The site on this serine/threonine protein kinase from Mycobacteriaceae posed a mixed chemical problem: a binder had to cover nonpolar side chains and exposed backbone along several strands while accommodating both acidic and basic residues around them. All structures here were predicted, and every effect on binding was computed from them rather than measured.

Target sequence: MDTGARCDENQTLMAYGRTSKSLVVICVNRDGGLEYRGVRLSDNAPLHLPITRSSDGTLVASNDGVTYAVSPTQILVSSGNDVIYKDSWIEFKEASFSQSGTSSSATTTGSPTTTVSTTTVTVTSSVTPTTTKPAG

Starting minibinder, 71 residues: QLPARGAVNISEDDFFRLNRAAQDLPLSSDDLQEVIEYSYELYMLFRQGRRSAEAVNLYRRLYDIYERARQ

Predicted starting complex, target first:
């Protein structure tokens, strides 16, 4: 079949997983937020959810009482304590993002001002004040 | 269209276009892993506002994968 799950042009592909019944990609938004994008292979039905990383590295999304947990070994979908769907990845790829060091040549150059003048001003950094809190 | 492999300046939009285009190709397992790793690393550089030579090199690696896969 094809890869019907993919990130939008304003997102970056961070992980890809395939089970016998679904395709899943994890996308990182420009602001650092993550999105789960899954496709059910039987009917190509899409599902897009915001997702976050928990302390053990598992990515977790919730929608209407249903939890979607993505780890390097499996996808687990549950409602409360009931497992609705669980499957191991046939194929799974992910970015090596744990501790790659922030800067290899963190020098100097000019500030990013120059790039701003050509970007469309779709800057809706939203109302959240997040200018100085990257953990880097 | 996408900047050529030899381009010396790569915009953030160029990177996102390349990343999106590569997702549409039938990538081998190893190529998909490299696309994911290089794309995320380049994303991290752009998130920090950096346009270093390393960012250009990462773009070139992504471009090479993309070009090979579509042939």
């Amino acid at each position: 079949m094809d890869t019907g799950a993919r990130c939008d042009e304003n997102q970056t592909l961070m992980a890809y997983g395939r089970t016998s019944k679904s395709l899943v990609v994890i996308c990182v938004n420009r602001d650092g937020g993550l999105e789960y994008r899954g496709v059910r292979l039987s009917d190509n039905a899409p599902l897009h959810l915001p997702i976050t990383r928990s302390s053990d590295g598992t990515l977790v999304a919730s929608n209407d009482g249903v939890t979607y947990a993505v780890s390097p070994t499996q996808i687990l979908v549950s409602s409360g304590n009931d497992v609705i769907y669980k499957d191991s990845w046939i194929e799974f790829k992910e970015a090596s993002f744990s501790q790659s060091g922030t800067s290899s040549s963190a020098t100097t150059t000019g500030s990013p001002t120059t790039t701003v003048s050509t970007t469309t001003v779709t800057v809706t950094s939203s109302v959240t004040p997040t200018t100085t809190k990257p953990a880097g | 269209q996408l900047p050529a492999r030899g381009a010396v300046n790569i915009s953030e939009d160029d990177f996102f276009r390349l990343n999106r285009a590569a997702q549409d190709l039938p990538l081998s397992s190893d190529d998909l892993q490299e696309v994911i790793e290089y794309s995320y690393e380049l994303y991290m550089l752009f998130r920090q506002g950096r346009r270093s030579a390393e960012a250009v090199n990462l773009y070139r690696r992504l471009y090479d994968i993309y070009e090979r896969a579509r042939q």

In the starting model, binder helix 1 ran along target residues R6 to L13 and also reached target R30, while helix 2 lay across the strands around target M14, V28 and K93. Each step applied one or more swaps to the reference, meaning the best design up to that point.

Step 1 swapped L to M at position 32, in helix 2, and what this produced was weaker predicted binding. The leucine had rested against target Y16 and K93, whereas the methionine variant could not be placed reliably on the target. A branched, less flexible side chain may have suited the aromatic ring and the lysine's hydrocarbon stem better. Leucine was retained.

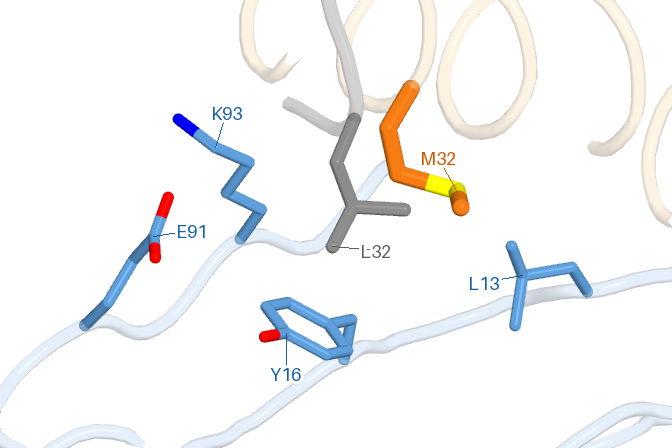
The swap of L to M at position 32 is shown with target L13, Y16, E91 and K93, the old side chain in gray, the new in orange and target residues in blue. Each close-up shows one of several predicted models, with close polar atoms joined by dashes; the discussion ignores those that don't recur across predictions.

Step 2 swapped R to K at position 50, in a loop. Judged against the reference, the variant's modelled hold was neither firmer nor looser. The arginine had only grazed target S104, and the lysine found no lasting partner, consistent with a peripheral position tolerating an exchange of like charges. The reference stood.

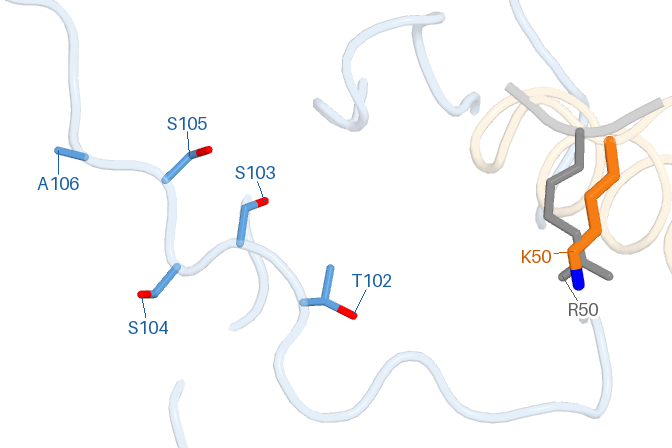
The swap of R to K at position 50 is shown with target T102 to A106.

Step 3 combined R to N at position 20 (helix 1), Q to K at position 48 (helix 2) and R to K at position 51 (loop). With these introduced, binding was expected to stay about the same. Binder R20 had lain against target D8 and E9, close to the like charge of target R6. Asparagine kept the E9 contact and hydrogen-bonded to R6, and binder R47 newly met target D31; positions 48 and 51 had no steady partner before or after. Relief of repulsion may have been offset by the loss of a positive charge beside the acidic residues. None of the swaps was kept.

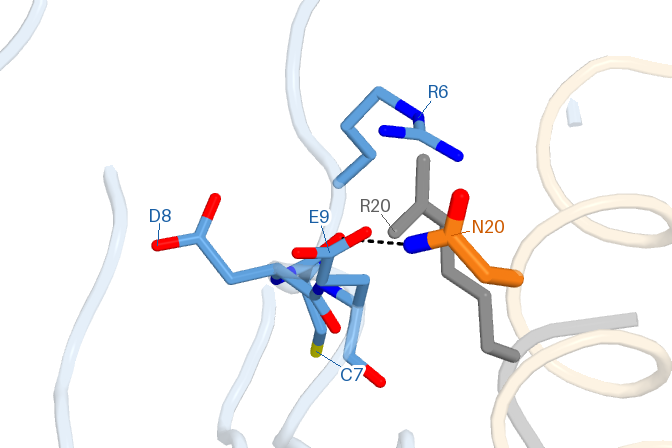
The swap of R to N at position 20 is shown with target R6, C7, D8 and E9.

Step 4 swapped N to Y at position 19, in helix 1, and predicted affinity declined from the reference. The asparagine had hydrogen-bonded to the backbone of target L13. No dependable arrangement emerged with tyrosine, whose ring was perhaps too bulky so close to the target's main chain. The swap was dropped.

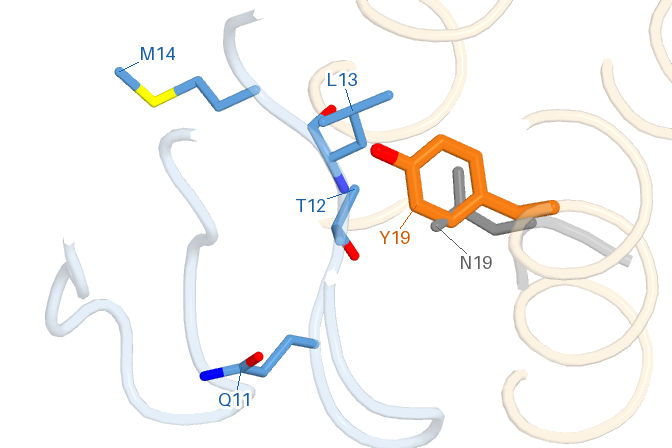
An overlay shows N to Y at position 19 with target Q11, T12, L13 and M14.

Step 5 swapped E to R at position 41, in helix 2, which produced tighter predicted binding. The glutamate had made no persistent contact, but the arginine lay against target F97. Binder Y40 also gained target S98, although binder N19 lost its bond to the target L13 backbone. Arginine's flat, cationic end can interact favorably with an aromatic ring, a plausible source of the gain. This variant became the reference.

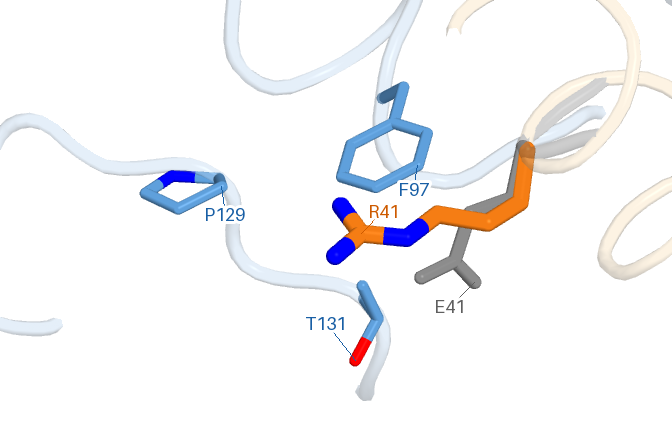
An overlay shows E to R at position 41 with target F97, P129 and T131.

Step 6 swapped R to I at position 41, and against the new reference the modelled hold was looser. Isoleucine still touched target F97, while binder R20 gained a bond to the target C7 backbone and binder Q23 reached target M1. The contacts alone therefore did not explain the decline; arginine's charge or reach may have mattered more than simply touching the ring. Arginine stayed.

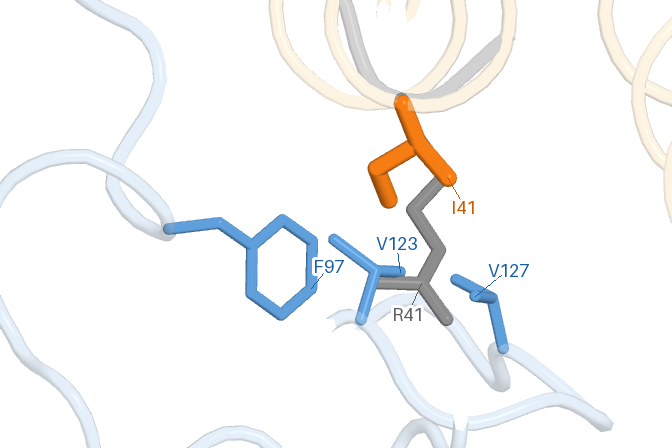
An overlay shows R to I at position 41 with target F97, V123 and V127.

Step 7 introduced Q to M at position 23, in helix 1, and binding was predicted to weaken greatly. The glutamine had nestled against target C7 and L13 and hydrogen-bonded to the C7 backbone. Methionine is similar in length but lacks the amide, and its variant had no trustworthy placement, suggesting that the polar bond helped to locate the helix. The reference was unchanged.

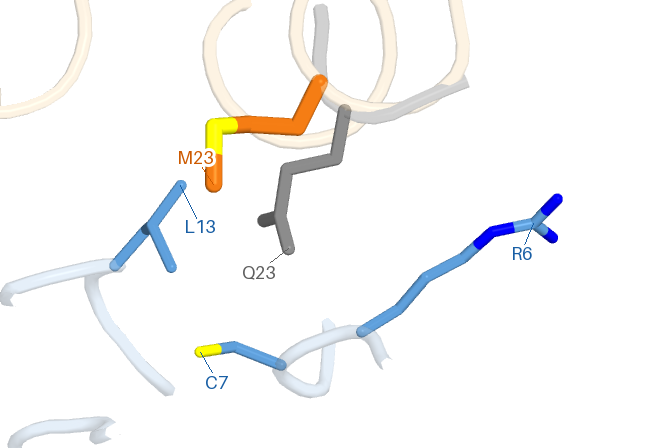
An overlay shows Q to M at position 23 with target R6, C7 and L13.

Step 8 combined F to L at position 15 in helix 1 with I to V at position 36, E to R at position 37 and R to K at position 41 in helix 2. Predicted affinity fell far below the reference. Binder I36 had sat among target L13, M14, K93, E94 and A95, binder E37 had hydrogen-bonded to target S96, and binder R41 had met target F97; binder F15 had only brushed target T12. The variant's binding mode was unresolved. Reduced nonpolar filling and the charge reversal were both plausible causes, but neither was isolated. All were discarded.

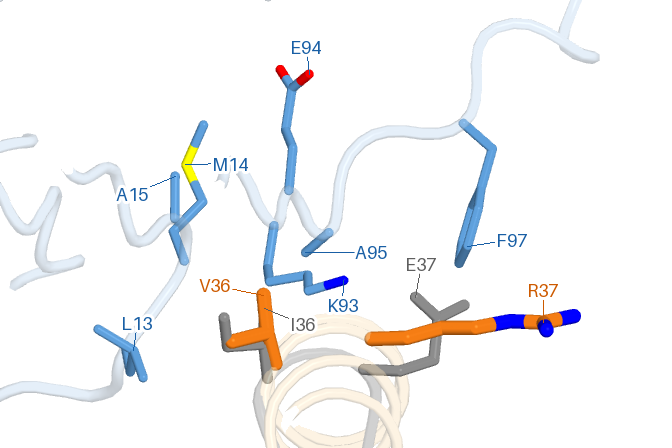
The swaps of I to V at position 36 and E to R at position 37 are shown with target L13 to A15, K93 to A95 and F97.

Step 9 swapped F to A at position 15, in helix 1, and the result was tighter computed binding. Alanine gave up the ring's marginal contact with target T12, while binder N19 regained its bond to the target L13 backbone and binder M44 met target F97. The benefit seemed indirect, perhaps because removing a large, little-used side chain let the helices settle. The swap was carried forward.

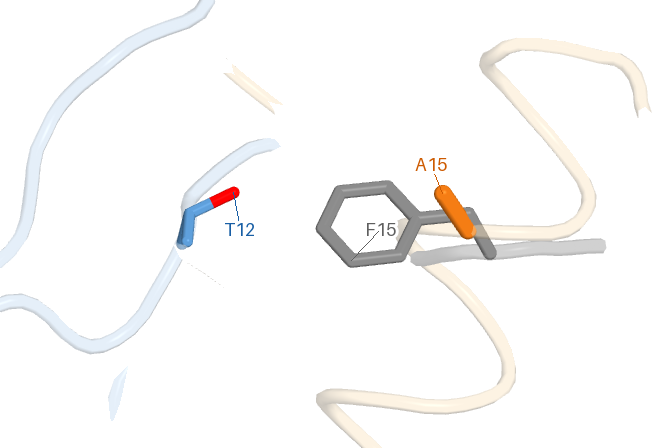
The swap of F to A at position 15 is shown with target T12.

Step 10 combined R to L at position 20 in helix 1 with Q to L at position 33, I to L at position 36 and E to N at position 37 in helix 2. Relative to the reference, the modelled hold was far looser. The original side chains had engaged, respectively, target D8 and E9, target K93, the patch around target M14 and A95, and target S96. No reliable complex was obtained, so the loss of polar groups could not be separated from the altered branching at position 36. The reference stood.

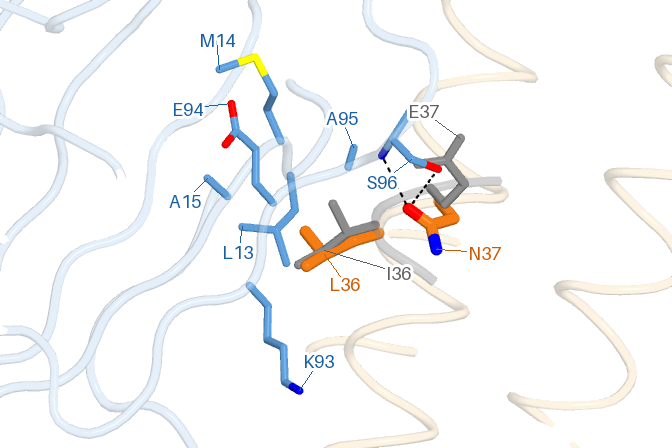
The swaps of I to L at position 36 and E to N at position 37 are shown with target L13 to A15 and K93 to S96.

Step 11 made F to W at position 16 in helix 1, with L to K at position 32, E to D at position 37 and R to L at position 41 in helix 2. Once these were introduced, binding was expected to weaken sharply. Binder F16 had covered target N10, Q11, T12 and R30, and the other positions had met target Y16, S96 and F97, respectively. The variant's placement was uncertain. A larger ring, a new charge at a nonpolar contact, a shorter acid or the loss of arginine could each have contributed. None was retained.

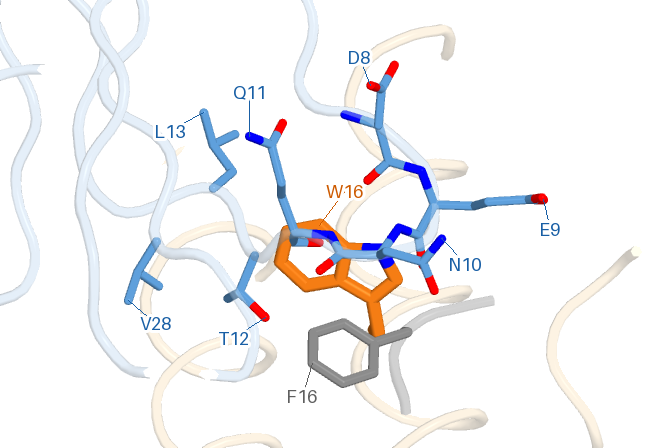
An overlay shows F to W at position 16 with target D8 to L13 and V28.

Step 12 combined A to L at position 22 (helix 1), P to D at position 26 (loop) and L to I at position 42 (helix 2), and predicted affinity improved on the reference. None of these positions had held a steady contact, and afterwards only D26 skimmed target M1. Elsewhere, binder E12 gained a salt bridge to target R30, and binder M44 left target F97. A subtle repositioning may have favored the ion pair, but no single swap could be credited. All entered the reference.

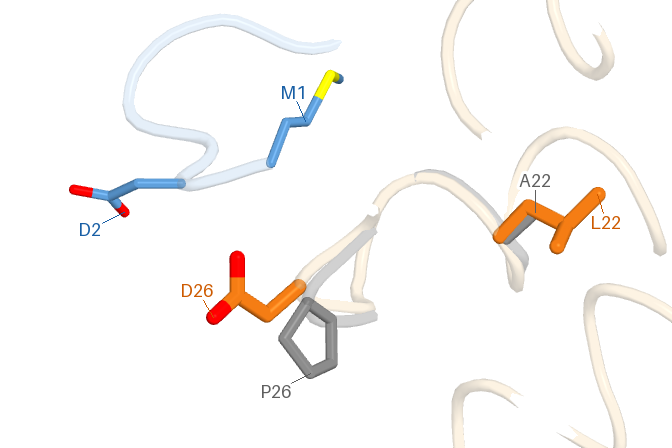
An overlay shows P to D at position 26 and A to L at position 22 with target M1 and D2.

Step 13 swapped Y to R at position 40, in helix 2, which produced much weaker predicted binding. The tyrosine had spanned target M14, V28, A95, F97 and S98, of which arginine kept only M14 and A95. Binder Y43 also lost target T12 and R30, and binder E12 lost its salt bridge. This largely nonpolar surface apparently suited a broad ring better than a flexible, charged chain. Tyrosine stayed.

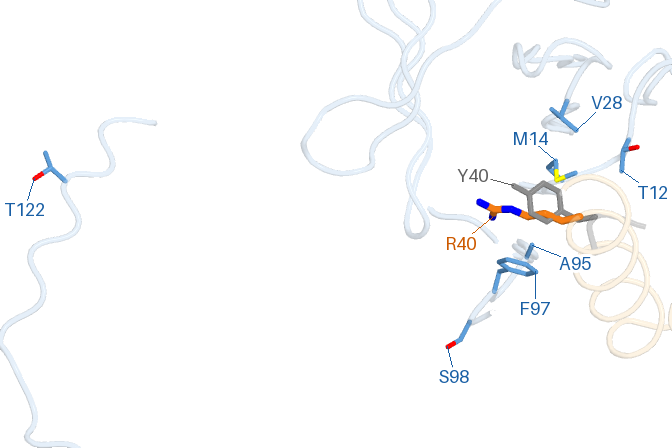
The swap of Y to R at position 40 is shown with target M14, V28, A95, F97 and S98.

Step 14 swapped F to V at position 16, in helix 1. Judged against the reference, the computed hold was much looser. Where phenylalanine had covered target N10, Q11, T12 and R30, valine reached only E9 and N10. Binder Q23, E37 and Y40 also lost packing against target C7, S96 and S98, respectively, suggesting that the ring helped to seat both helices. The swap was rejected.

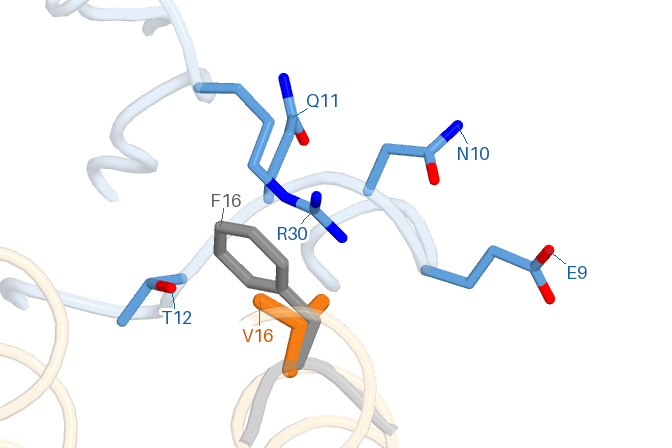
An overlay shows F to V at position 16 with target E9 to T12 and R30.

Step 15 introduced F to D at position 16 and R to M at position 20 in helix 1, with D to A at position 26 in the loop, and binding was predicted to weaken. Binder D16 traded the ring's broad packing for a salt bridge to target R30. Binder M20 kept target D8 and E9 and made a backbone hydrogen bond to target R6, while position 26 still grazed target M1. Binder E12 gained packing on target R30, but binder Q23, Y40 and Y43 each lost some. The new polar contacts probably did not compensate for the ring, though the swaps were not separated. The reference stood.

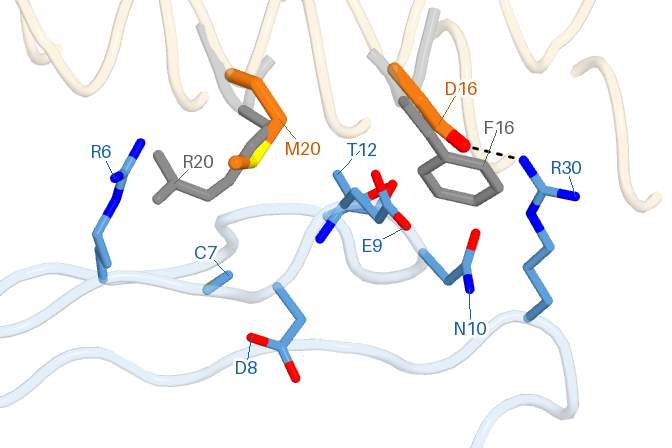
The swaps of F to D at position 16 and R to M at position 20 are shown with target R6 to N10, T12 and R30.

Step 16 combined L to M at position 18 and N to T at position 19 (helix 1), D to P at position 26 (loop) and D to S at position 30 (helix 2). Predicted affinity rose above the reference. Binder N19 had lain against target T12 and bonded to the L13 backbone, whereas threonine touched both only lightly. Proline, restored at position 26, gave up the faint contact with target M1, and positions 18 and 30 remained without steady partners. Meanwhile binder F16 extended to target E9, and binder S39 gained a backbone hydrogen bond to target T12. Closer seating was a possible explanation, attributable only to the set, which was carried forward.

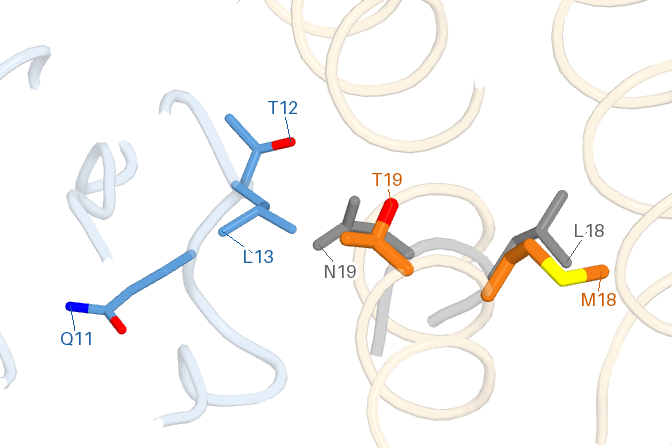
The swaps of N to T at position 19 and L to M at position 18 are shown with target Q11, T12 and L13.

Step 17 combined D to L at position 13 and F to S at position 16 in helix 1 with L to P at position 32 and Q to R at position 33 in helix 2. What these produced was far weaker predicted binding. Binder D13 had paired with target R30, F16 had covered target E9 to T12 and R30, L32 had met target Y16 and K93, and Q33 had touched target K93 and bonded to the E94 backbone. No convincing complex resulted. Losing the acid and the ring, putting proline in a helix and adding a cation beside target K93 were all possible causes. None was kept.

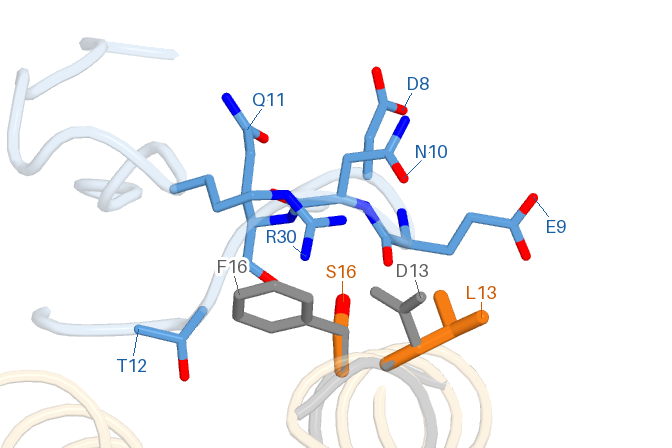
An overlay shows F to S at position 16 and D to L at position 13 with target D8 to T12 and R30.

Step 18 swapped L to M at position 27, in the loop, and the modelled hold was about as firm as that of the reference. Leucine had had no stable partner and methionine merely brushed target M1, apparently too little to matter. The swap was not adopted.

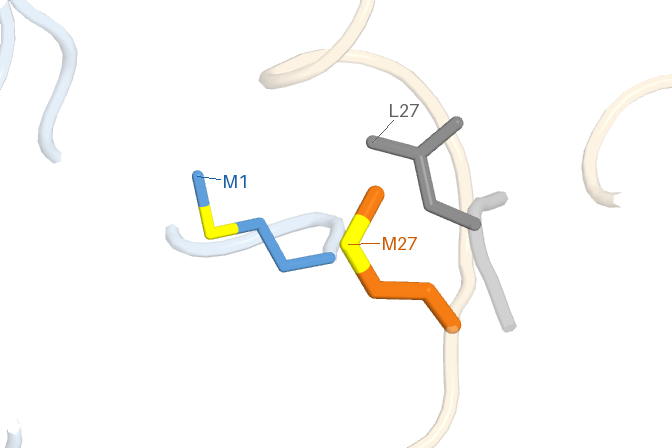
The swap of L to M at position 27 is shown with target M1.

The best design overall was that of step 16, which had a confidently modelled interface and was predicted to bind far better than the start. It carried F to A at position 15, L to M at position 18, N to T at position 19, A to L at position 22, D to S at position 30, E to R at position 41 and L to I at position 42.

Final sequence: QLPARGAVNISEDDAFRMTRALQDLPLSSSDLQEVIEYSYRIYMLFRQGRRSAEAVNLYRRLYDIYERARQ

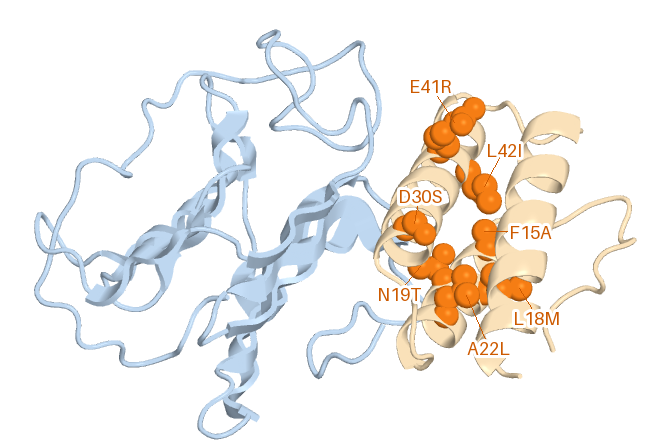
The whole final complex is shown with the target in pale blue, the binder in pale orange and side chains that differ from the start as orange spheres.

Taken together, the predictions favored aromatic rings at binder positions 16 and 40, with F16 over target E9 to T12 and R30, and Y40 on the surface formed by target M14, V28, A95 and F97. Single swaps also supported an amide at position 23 for the target C7 backbone, leucine at 32 against target Y16 and K93, arginine at 41 beside target F97, and a small residue at 15. Other features of the final model were not tested singly: binder I36 on the strands, E37 bonded to target S96, Y43 bonded to the backbone of target N29 and G32, and acids at 12, 13 and 24 paired with target R30 or R6. The predictions disfavored replacing either anchoring ring with a small or charged residue, placing a bulky ring at position 19, and changing several contacting residues of helix 2 at once. Gains came from positions at or beyond the edge of the interface, with its central side chains left intact.